# Swapping residues in a minibinder against a clostridial protein

The target was a polymerase nucleotidyl transferase domain-containing protein from Clostridia.

Target sequence: MDEKIIYSMAKRIEEKFNPEKIIVFGSWAKGEAGPNSDVDILVIMDCAREKKRQMQVAIRKELREFKVPKDVIVASLSDINKHKDSWWTVYHPALKEGVVMYER

Starting binder sequence: HLNLSPEERMKFLDSLYGPVEFQLRTARFRKKKYKNRLRREGYSPETSRIIRILQPLINIYRALQYILEDLYQ

A model of the two together, with the target as the first chain:
């Protein structure tokens, strides 16, 4: 998989949604990605908790033109502060093993 | 006709989307665990019966996710 596609997706998210941080994680971040591996992306937003799903859907729709399998998770700043040390959350792999692609 | 407020419509969509998202992530996690085990044991993941079952399931849930996302405003 071409790393340029991952940077292009991160740039698109930055430009359209103004996130606080973008982290790529999973097999890609660990250097274990194969040709068919999903790109796992955590997007940290300064948004109300009840808006997270809408924002996640909006981001996923914006990224549809990029022809790679991907998974996008949106977290609020409060979610991250509340769960930063919690190993059982979906955020843990991104926070511990992820590559920061963008930070405000 | 059933007239849902924007809030009620969004809640209904979330009630469908959440389970689909959960099933997709669960299937992807199971596939990843089985692939890693097979590699450690020297087997090709592509020939595994378990992987051949999980991949169509992932494809179905991914398609459902796309359909539901189109219903969001």

All structures and binding changes described here were computed predictions, not measurements.

## 1. p.Leu24Ile and p.Tyr66Gly

The mutant combining p.Leu24Ile and p.Tyr66Gly was predicted to bind more tightly than the starting binder, and it became the parent sequence. In helix 1, Ile24 grazed target Asp71, whereas leucine had lacked a stable partner. In helix 2, Gly66 kept tyrosine's backbone hydrogen bond to target Arg64, so that bond did not require the ring. Target Asp71 also gained packing from binder Arg28 and a salt bridge from binder Arg62. Neither swap could be credited alone.

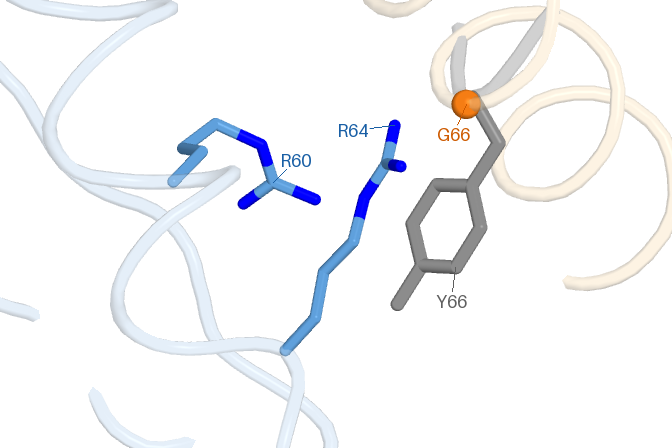
The p.Tyr66Gly swap, with the old side chain in gray, the new residue in orange, and target Arg60 and Arg64 in blue. Dashes in these pictures mark polar contacts in a single prediction; the text follows the consensus of the predictions, so the two can differ.

## 2. p.Met10Leu

The p.Met10Leu swap was predicted to diminish binding and was dropped. At this helix 1 position, flexible methionine and branched leucine both rested against target Gln54, so the contacts did not explain the difference.

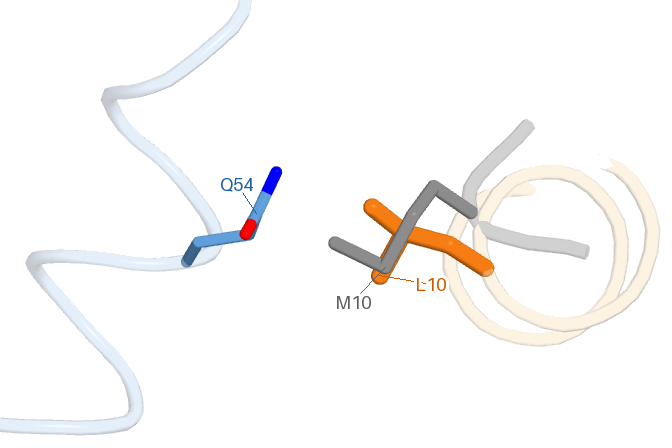
The p.Met10Leu swap beside target Gln54.

## 3. p.Ile24Lys and p.Glu69Asp

With p.Ile24Lys and p.Glu69Asp, the binder was predicted to bind far more weakly and could not be placed reliably on the target. In the parent sequence, Glu69 of helix 2 lay against target Val57 and Arg60, formed salt bridges with Arg60 and Arg64, and made a backbone hydrogen bond to Lys61. Shortening this acid, adding a positive charge at position 24, or both could have been responsible.

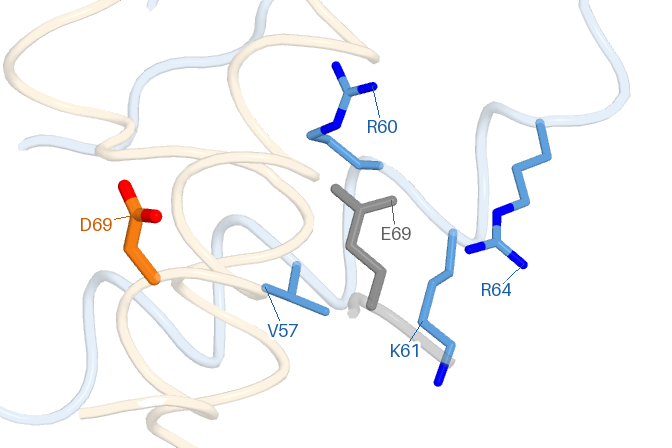
The p.Glu69Asp swap overlaid on the parent's pose, with target Val57, Arg60, Lys61 and Arg64.

## 4. p.Glu69Met and p.Asp70Gln

Together, p.Glu69Met and p.Asp70Gln were predicted to diminish binding greatly, leaving no dependable pose. Binder Asp70, like Glu69, had formed a salt bridge with target Arg64. Neutralizing both acids probably removed much of helix 2's attraction to this basic patch.

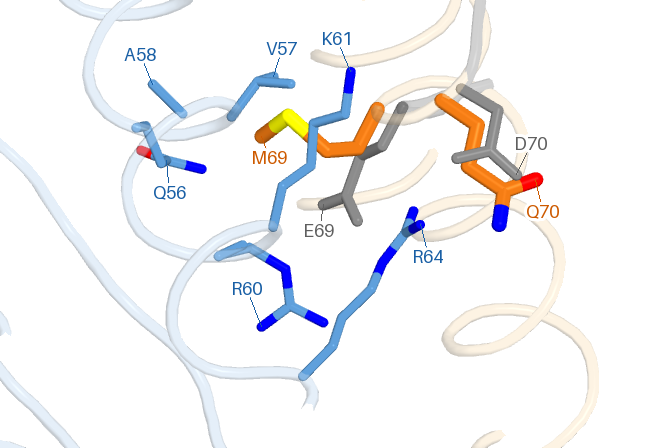
The p.Glu69Met and p.Asp70Gln swaps overlaid on the parent's pose, near target Val57, Arg60, Lys61 and Arg64.

## 5. p.Asp70Met

A mutant carrying only p.Asp70Met was predicted to bind much more weakly. Its placement was uncertain even with Glu69 intact. Uncharged methionine cannot form aspartate's salt bridge with target Arg64, which suggested that this pairing was an anchor.

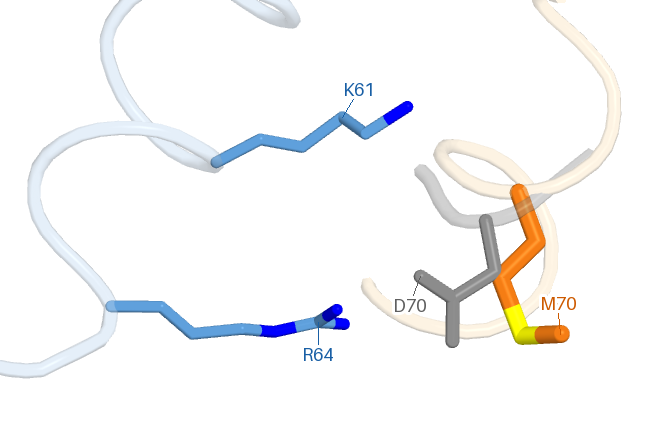
The p.Asp70Met swap with target Lys61 and Arg64.

## 6. p.Met10Leu and p.Glu69Asp

Pairing p.Met10Leu with p.Glu69Asp was predicted to boost binding, and both swaps entered the parent sequence. Asp69 kept the salt bridge to target Arg60 and the backbone bond to Lys61, and packed against Val57 and Lys61, but no longer paired with Arg64. Position 10 let go of target Gln54, which binder Tyr72 now touched. Binder Glu21 and Gln65 lost their hydrogen bonds to target Gln56 and Arg60, respectively.

Only Asp69 distinguished this sequence from mutant 2, so the gain traced to the shorter acid, although the contacts offered no clear reason. It also cast suspicion on Lys24 in mutant 3.

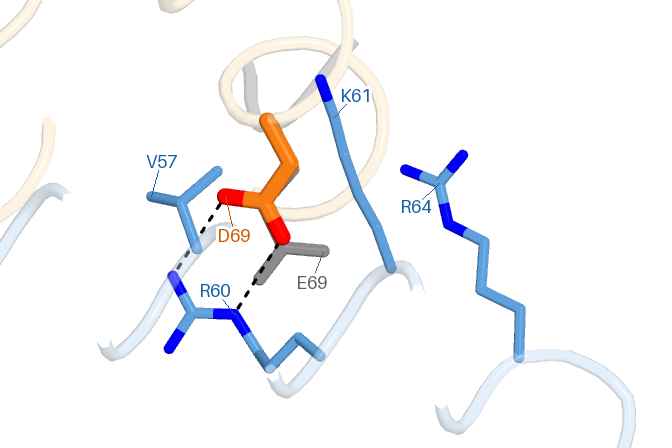
The p.Glu69Asp swap among target Val57, Arg60, Lys61 and Arg64.

## 7. p.Gln65Glu and p.Asp69Glu

Introducing p.Gln65Glu and p.Asp69Glu was predicted to diminish binding sharply, and no trustworthy complex emerged. Binder Gln65 had leaned on target Arg60. Mutant 2, identical except at position 65, had kept its pose, which implicated Glu65. Despite the nearby arginine, another acid one helical turn from Glu69 may have crowded like charges together.

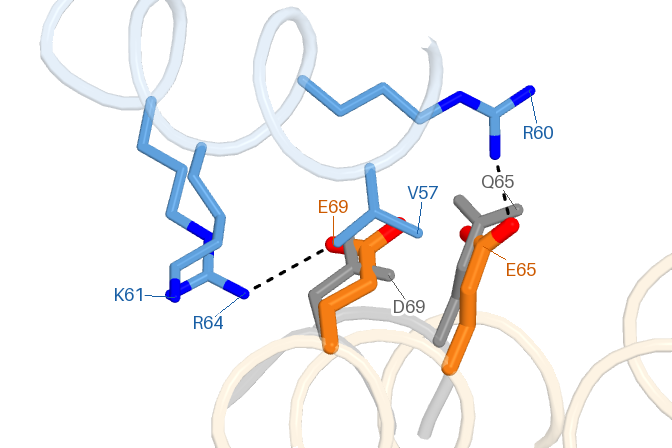
The p.Gln65Glu and p.Asp69Glu swaps with target Val57, Arg60, Lys61 and Arg64.

## 8. p.Gln65Ile and p.Asp70Gly

The mutant with p.Gln65Ile and p.Asp70Gly was predicted to bind more weakly. Ile65 preserved the packing against target Arg60, but Gly70 lost the salt bridge to target Arg64, and binder Gly66 lost its backbone bond to the same arginine. Releasing Arg64 was the likelier cause, in line with mutant 5, though the swaps were not separated.

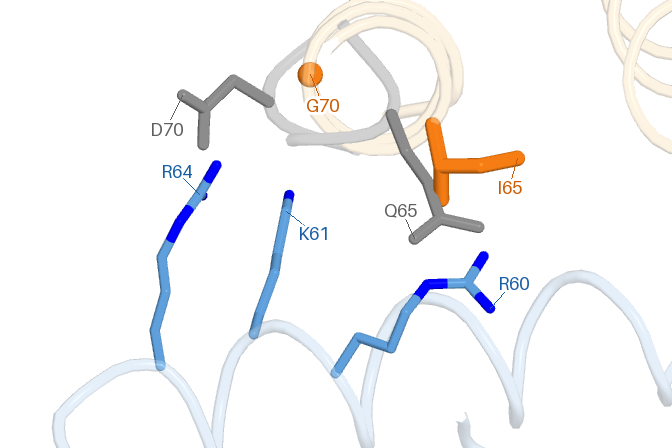
The p.Gln65Ile and p.Asp70Gly swaps near target Arg60, Lys61 and Arg64.

## 9. p.Asp14Glu and p.Asp69Glu

Lengthening two acids through p.Asp14Glu and p.Asp69Glu was predicted to diminish binding. In helix 1, Glu14 still touched target Arg53 but lacked aspartate's salt bridge to it. Glu69 reached target Arg64 again, and the hydrogen bonds of binder Glu21 and Gln65 returned. Either swap could have carried the cost, even though both conserved charge.

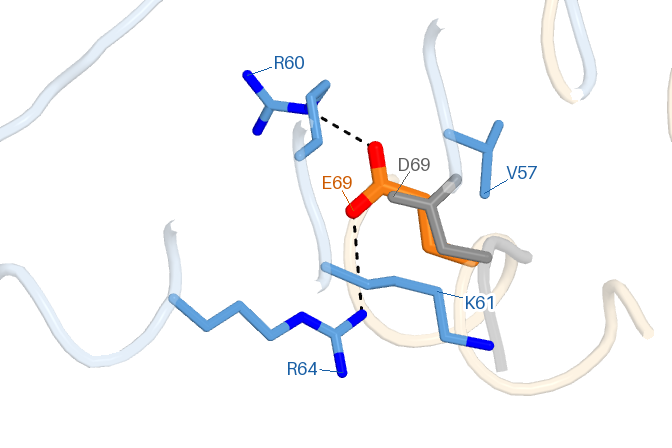
The p.Asp69Glu swap beside target Val57, Arg60, Lys61 and Arg64.

## 10. p.Pro56Ala

With p.Pro56Ala, the binder was predicted to bind more tightly, and this mutant became the parent sequence. Neither residue had a lasting target contact, and binder Asp14 lost its packing against target Arg53 while keeping the salt bridge, so contacts did not explain the gain. Proline lacks the amide hydrogen used in helical hydrogen bonding, and alanine may have steadied helix 2.

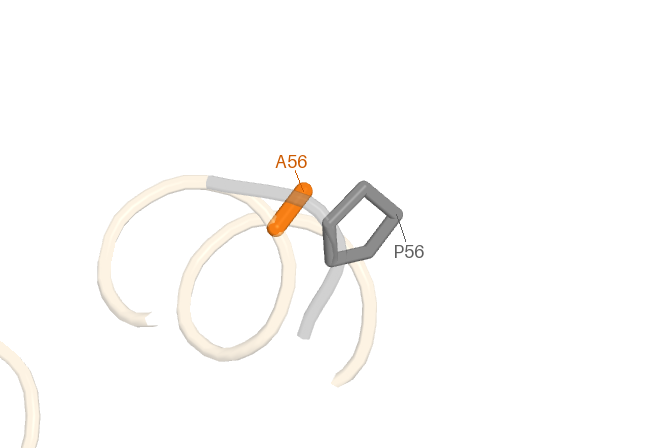
The p.Pro56Ala swap, with no target residue near enough to draw.

## 11. p.Gly18Pro and p.Ile24Glu

The combination of p.Gly18Pro and p.Ile24Glu was predicted to diminish binding severely, leaving the binder's position unresolved. Gly18 and Ile24 had only brushed target Arg53 and Asp71, respectively. Proline might have distorted helix 1, or glutamate might have been repelled by Asp71, but this mutant could not distinguish the two.

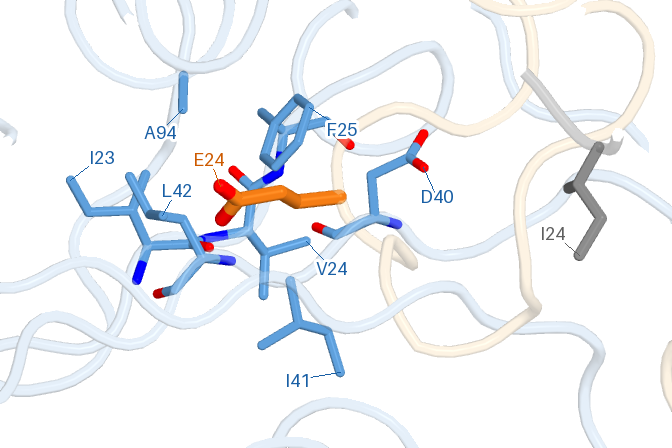
The p.Ile24Glu swap overlaid on the parent's pose, with target residues including Phe25, Asp40 and Leu42.

## 12. p.Arg52Lys

The p.Arg52Lys swap was predicted to leave binding essentially unchanged and was not kept. It preserved the positive charge at a helix 2 site where neither side chain consistently engaged the target.

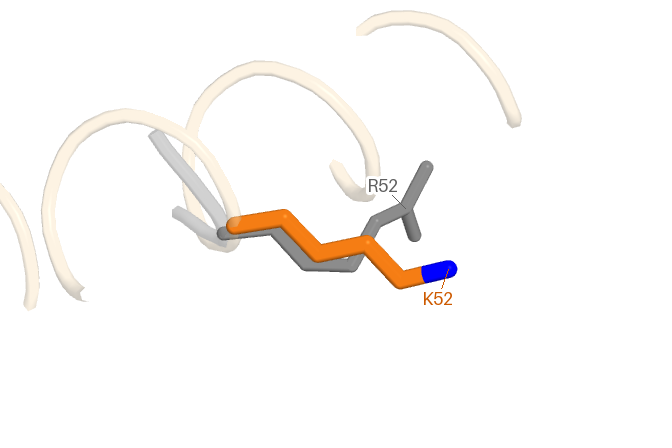
The p.Arg52Lys swap, too far from the target for any of its residues to appear.

## 13. p.Asp69Glu

On its own, p.Asp69Glu was predicted to diminish binding. Yet glutamate added packing against target Arg60 and a salt bridge with Arg64, while binder Leu10 met target Gln54 and binder Gln65 hydrogen-bonded to Arg60. A richer set of contacts thus did not ensure tighter predicted binding. Aspartate, being less flexible, may have been easier to hold in place.

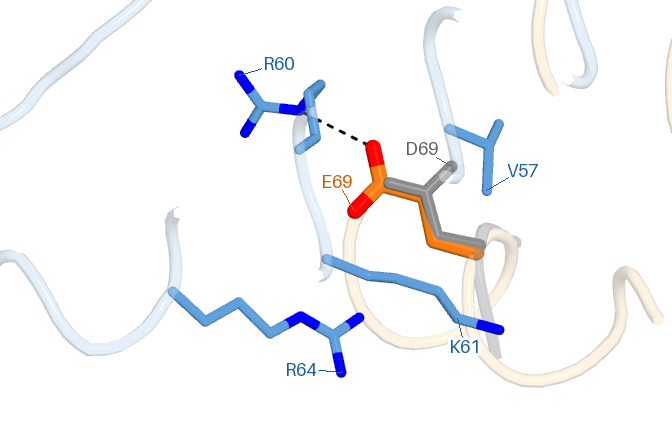
The p.Asp69Glu swap with target Val57, Arg60, Lys61 and Arg64.

## 14. p.Thr47Ile and p.Asp69Glu

The mutant bearing p.Thr47Ile and p.Asp69Glu was predicted to bind more weakly. Position 47, in helix 2, had no persistent target partner before or after. Glu69 again bridged to target Arg64, and among other shifts, binder Tyr72 traded packing against target Gln54 for a backbone bond to Lys61. The result resembled mutant 13, suggesting that Ile47 did not offset the longer acid.

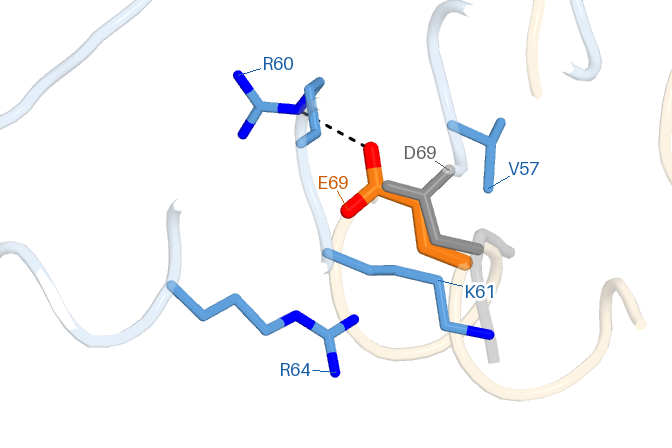
The p.Asp69Glu swap near target Val57, Arg60, Lys61 and Arg64.

## 15. p.Asp70Tyr

The p.Asp70Tyr swap was predicted to diminish binding greatly. The bulky, neutral tyrosine merely skimmed target Lys61, while target Arg64 lost both the salt bridge and its backbone bond with binder Gly66. As with methionine and glycine here, the missing negative charge was the simplest explanation.

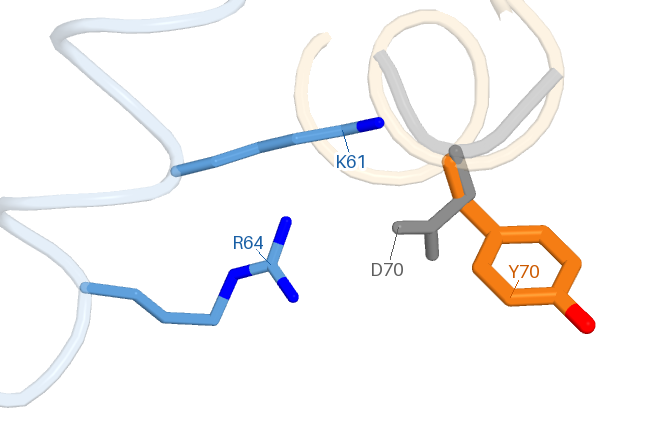
The p.Asp70Tyr swap beside target Lys61 and Arg64.

## 16. p.Lys31His and p.Asp69Met

Carrying p.Lys31His and p.Asp69Met, the binder was predicted to bind far more weakly, with no credible docked arrangement. Lys31, in helix 1, had made only glancing contact with target Asp38, whereas Asp69 had paired with target Arg60. Losing that acid was the more plausible cause, though it was not isolated.

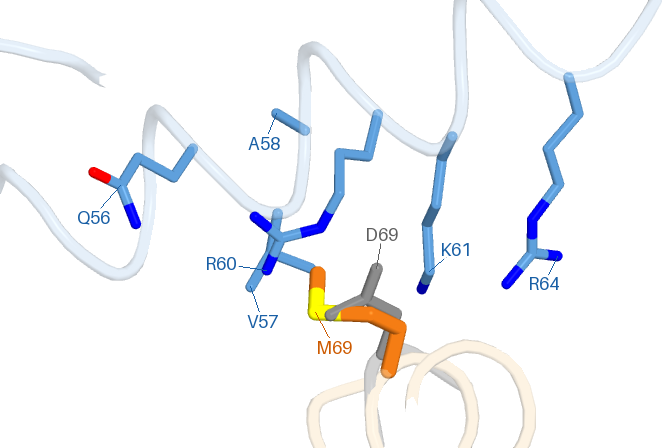
The p.Asp69Met swap overlaid on the parent's pose, near target Val57, Arg60, Lys61 and Arg64.

## The resulting design

Mutant 10 was the best overall, carrying p.Met10Leu, p.Leu24Ile, p.Pro56Ala, p.Tyr66Gly and p.Glu69Asp. It was predicted to bind far more tightly than the starting binder, with a confidently modelled interface.

Final sequence: HLNLSPEERLKFLDSLYGPVEFQIRTARFRKKKYKNRLRREGYSPETSRIIRILQALINIYRALQGILDDLYQ

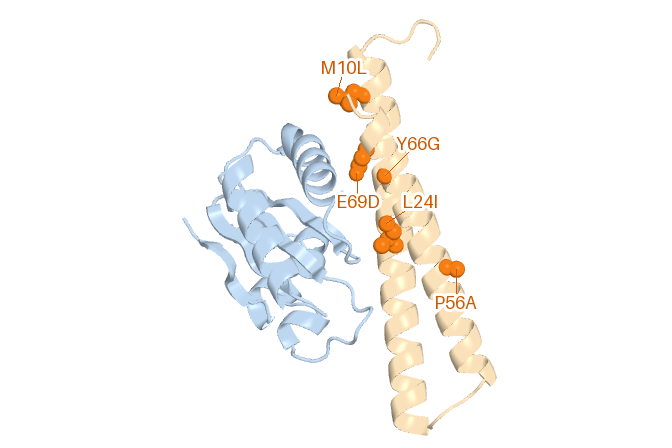
The final complex, with the target in pale blue, the binder in pale orange and the side chains changed from the start as orange spheres.

## What the predictions favored

The predictions favored complementary charges on both helices. Facing the target's basic helix, binder Asp14 and Glu21 paired with target Arg53, binder Asp69 with Arg60, and binder Asp70 with Arg64. Facing its acidic patch, binder Arg28 and Arg62 paired with target Asp38 and Asp71, and Arg28 also reached target Asp40. The binder's aromatic Tyr17 and Tyr72 covered target Arg53 and Val57. The roles of these binder arginines and tyrosines, and of Glu21, rested on modelled contacts alone, since none was swapped.

The clearest preferences were for aspartate at binder positions 69 and 70, neutral glutamine over glutamate at 65, and alanine over proline at 56. Glycine sufficed at 66. The predictions argued against removing the charge at 70 or lengthening the acid at 69. More tentatively, because these swaps came paired with others, they disfavored methionine at 69, a charge at 24, proline at 18 and glutamate at 14.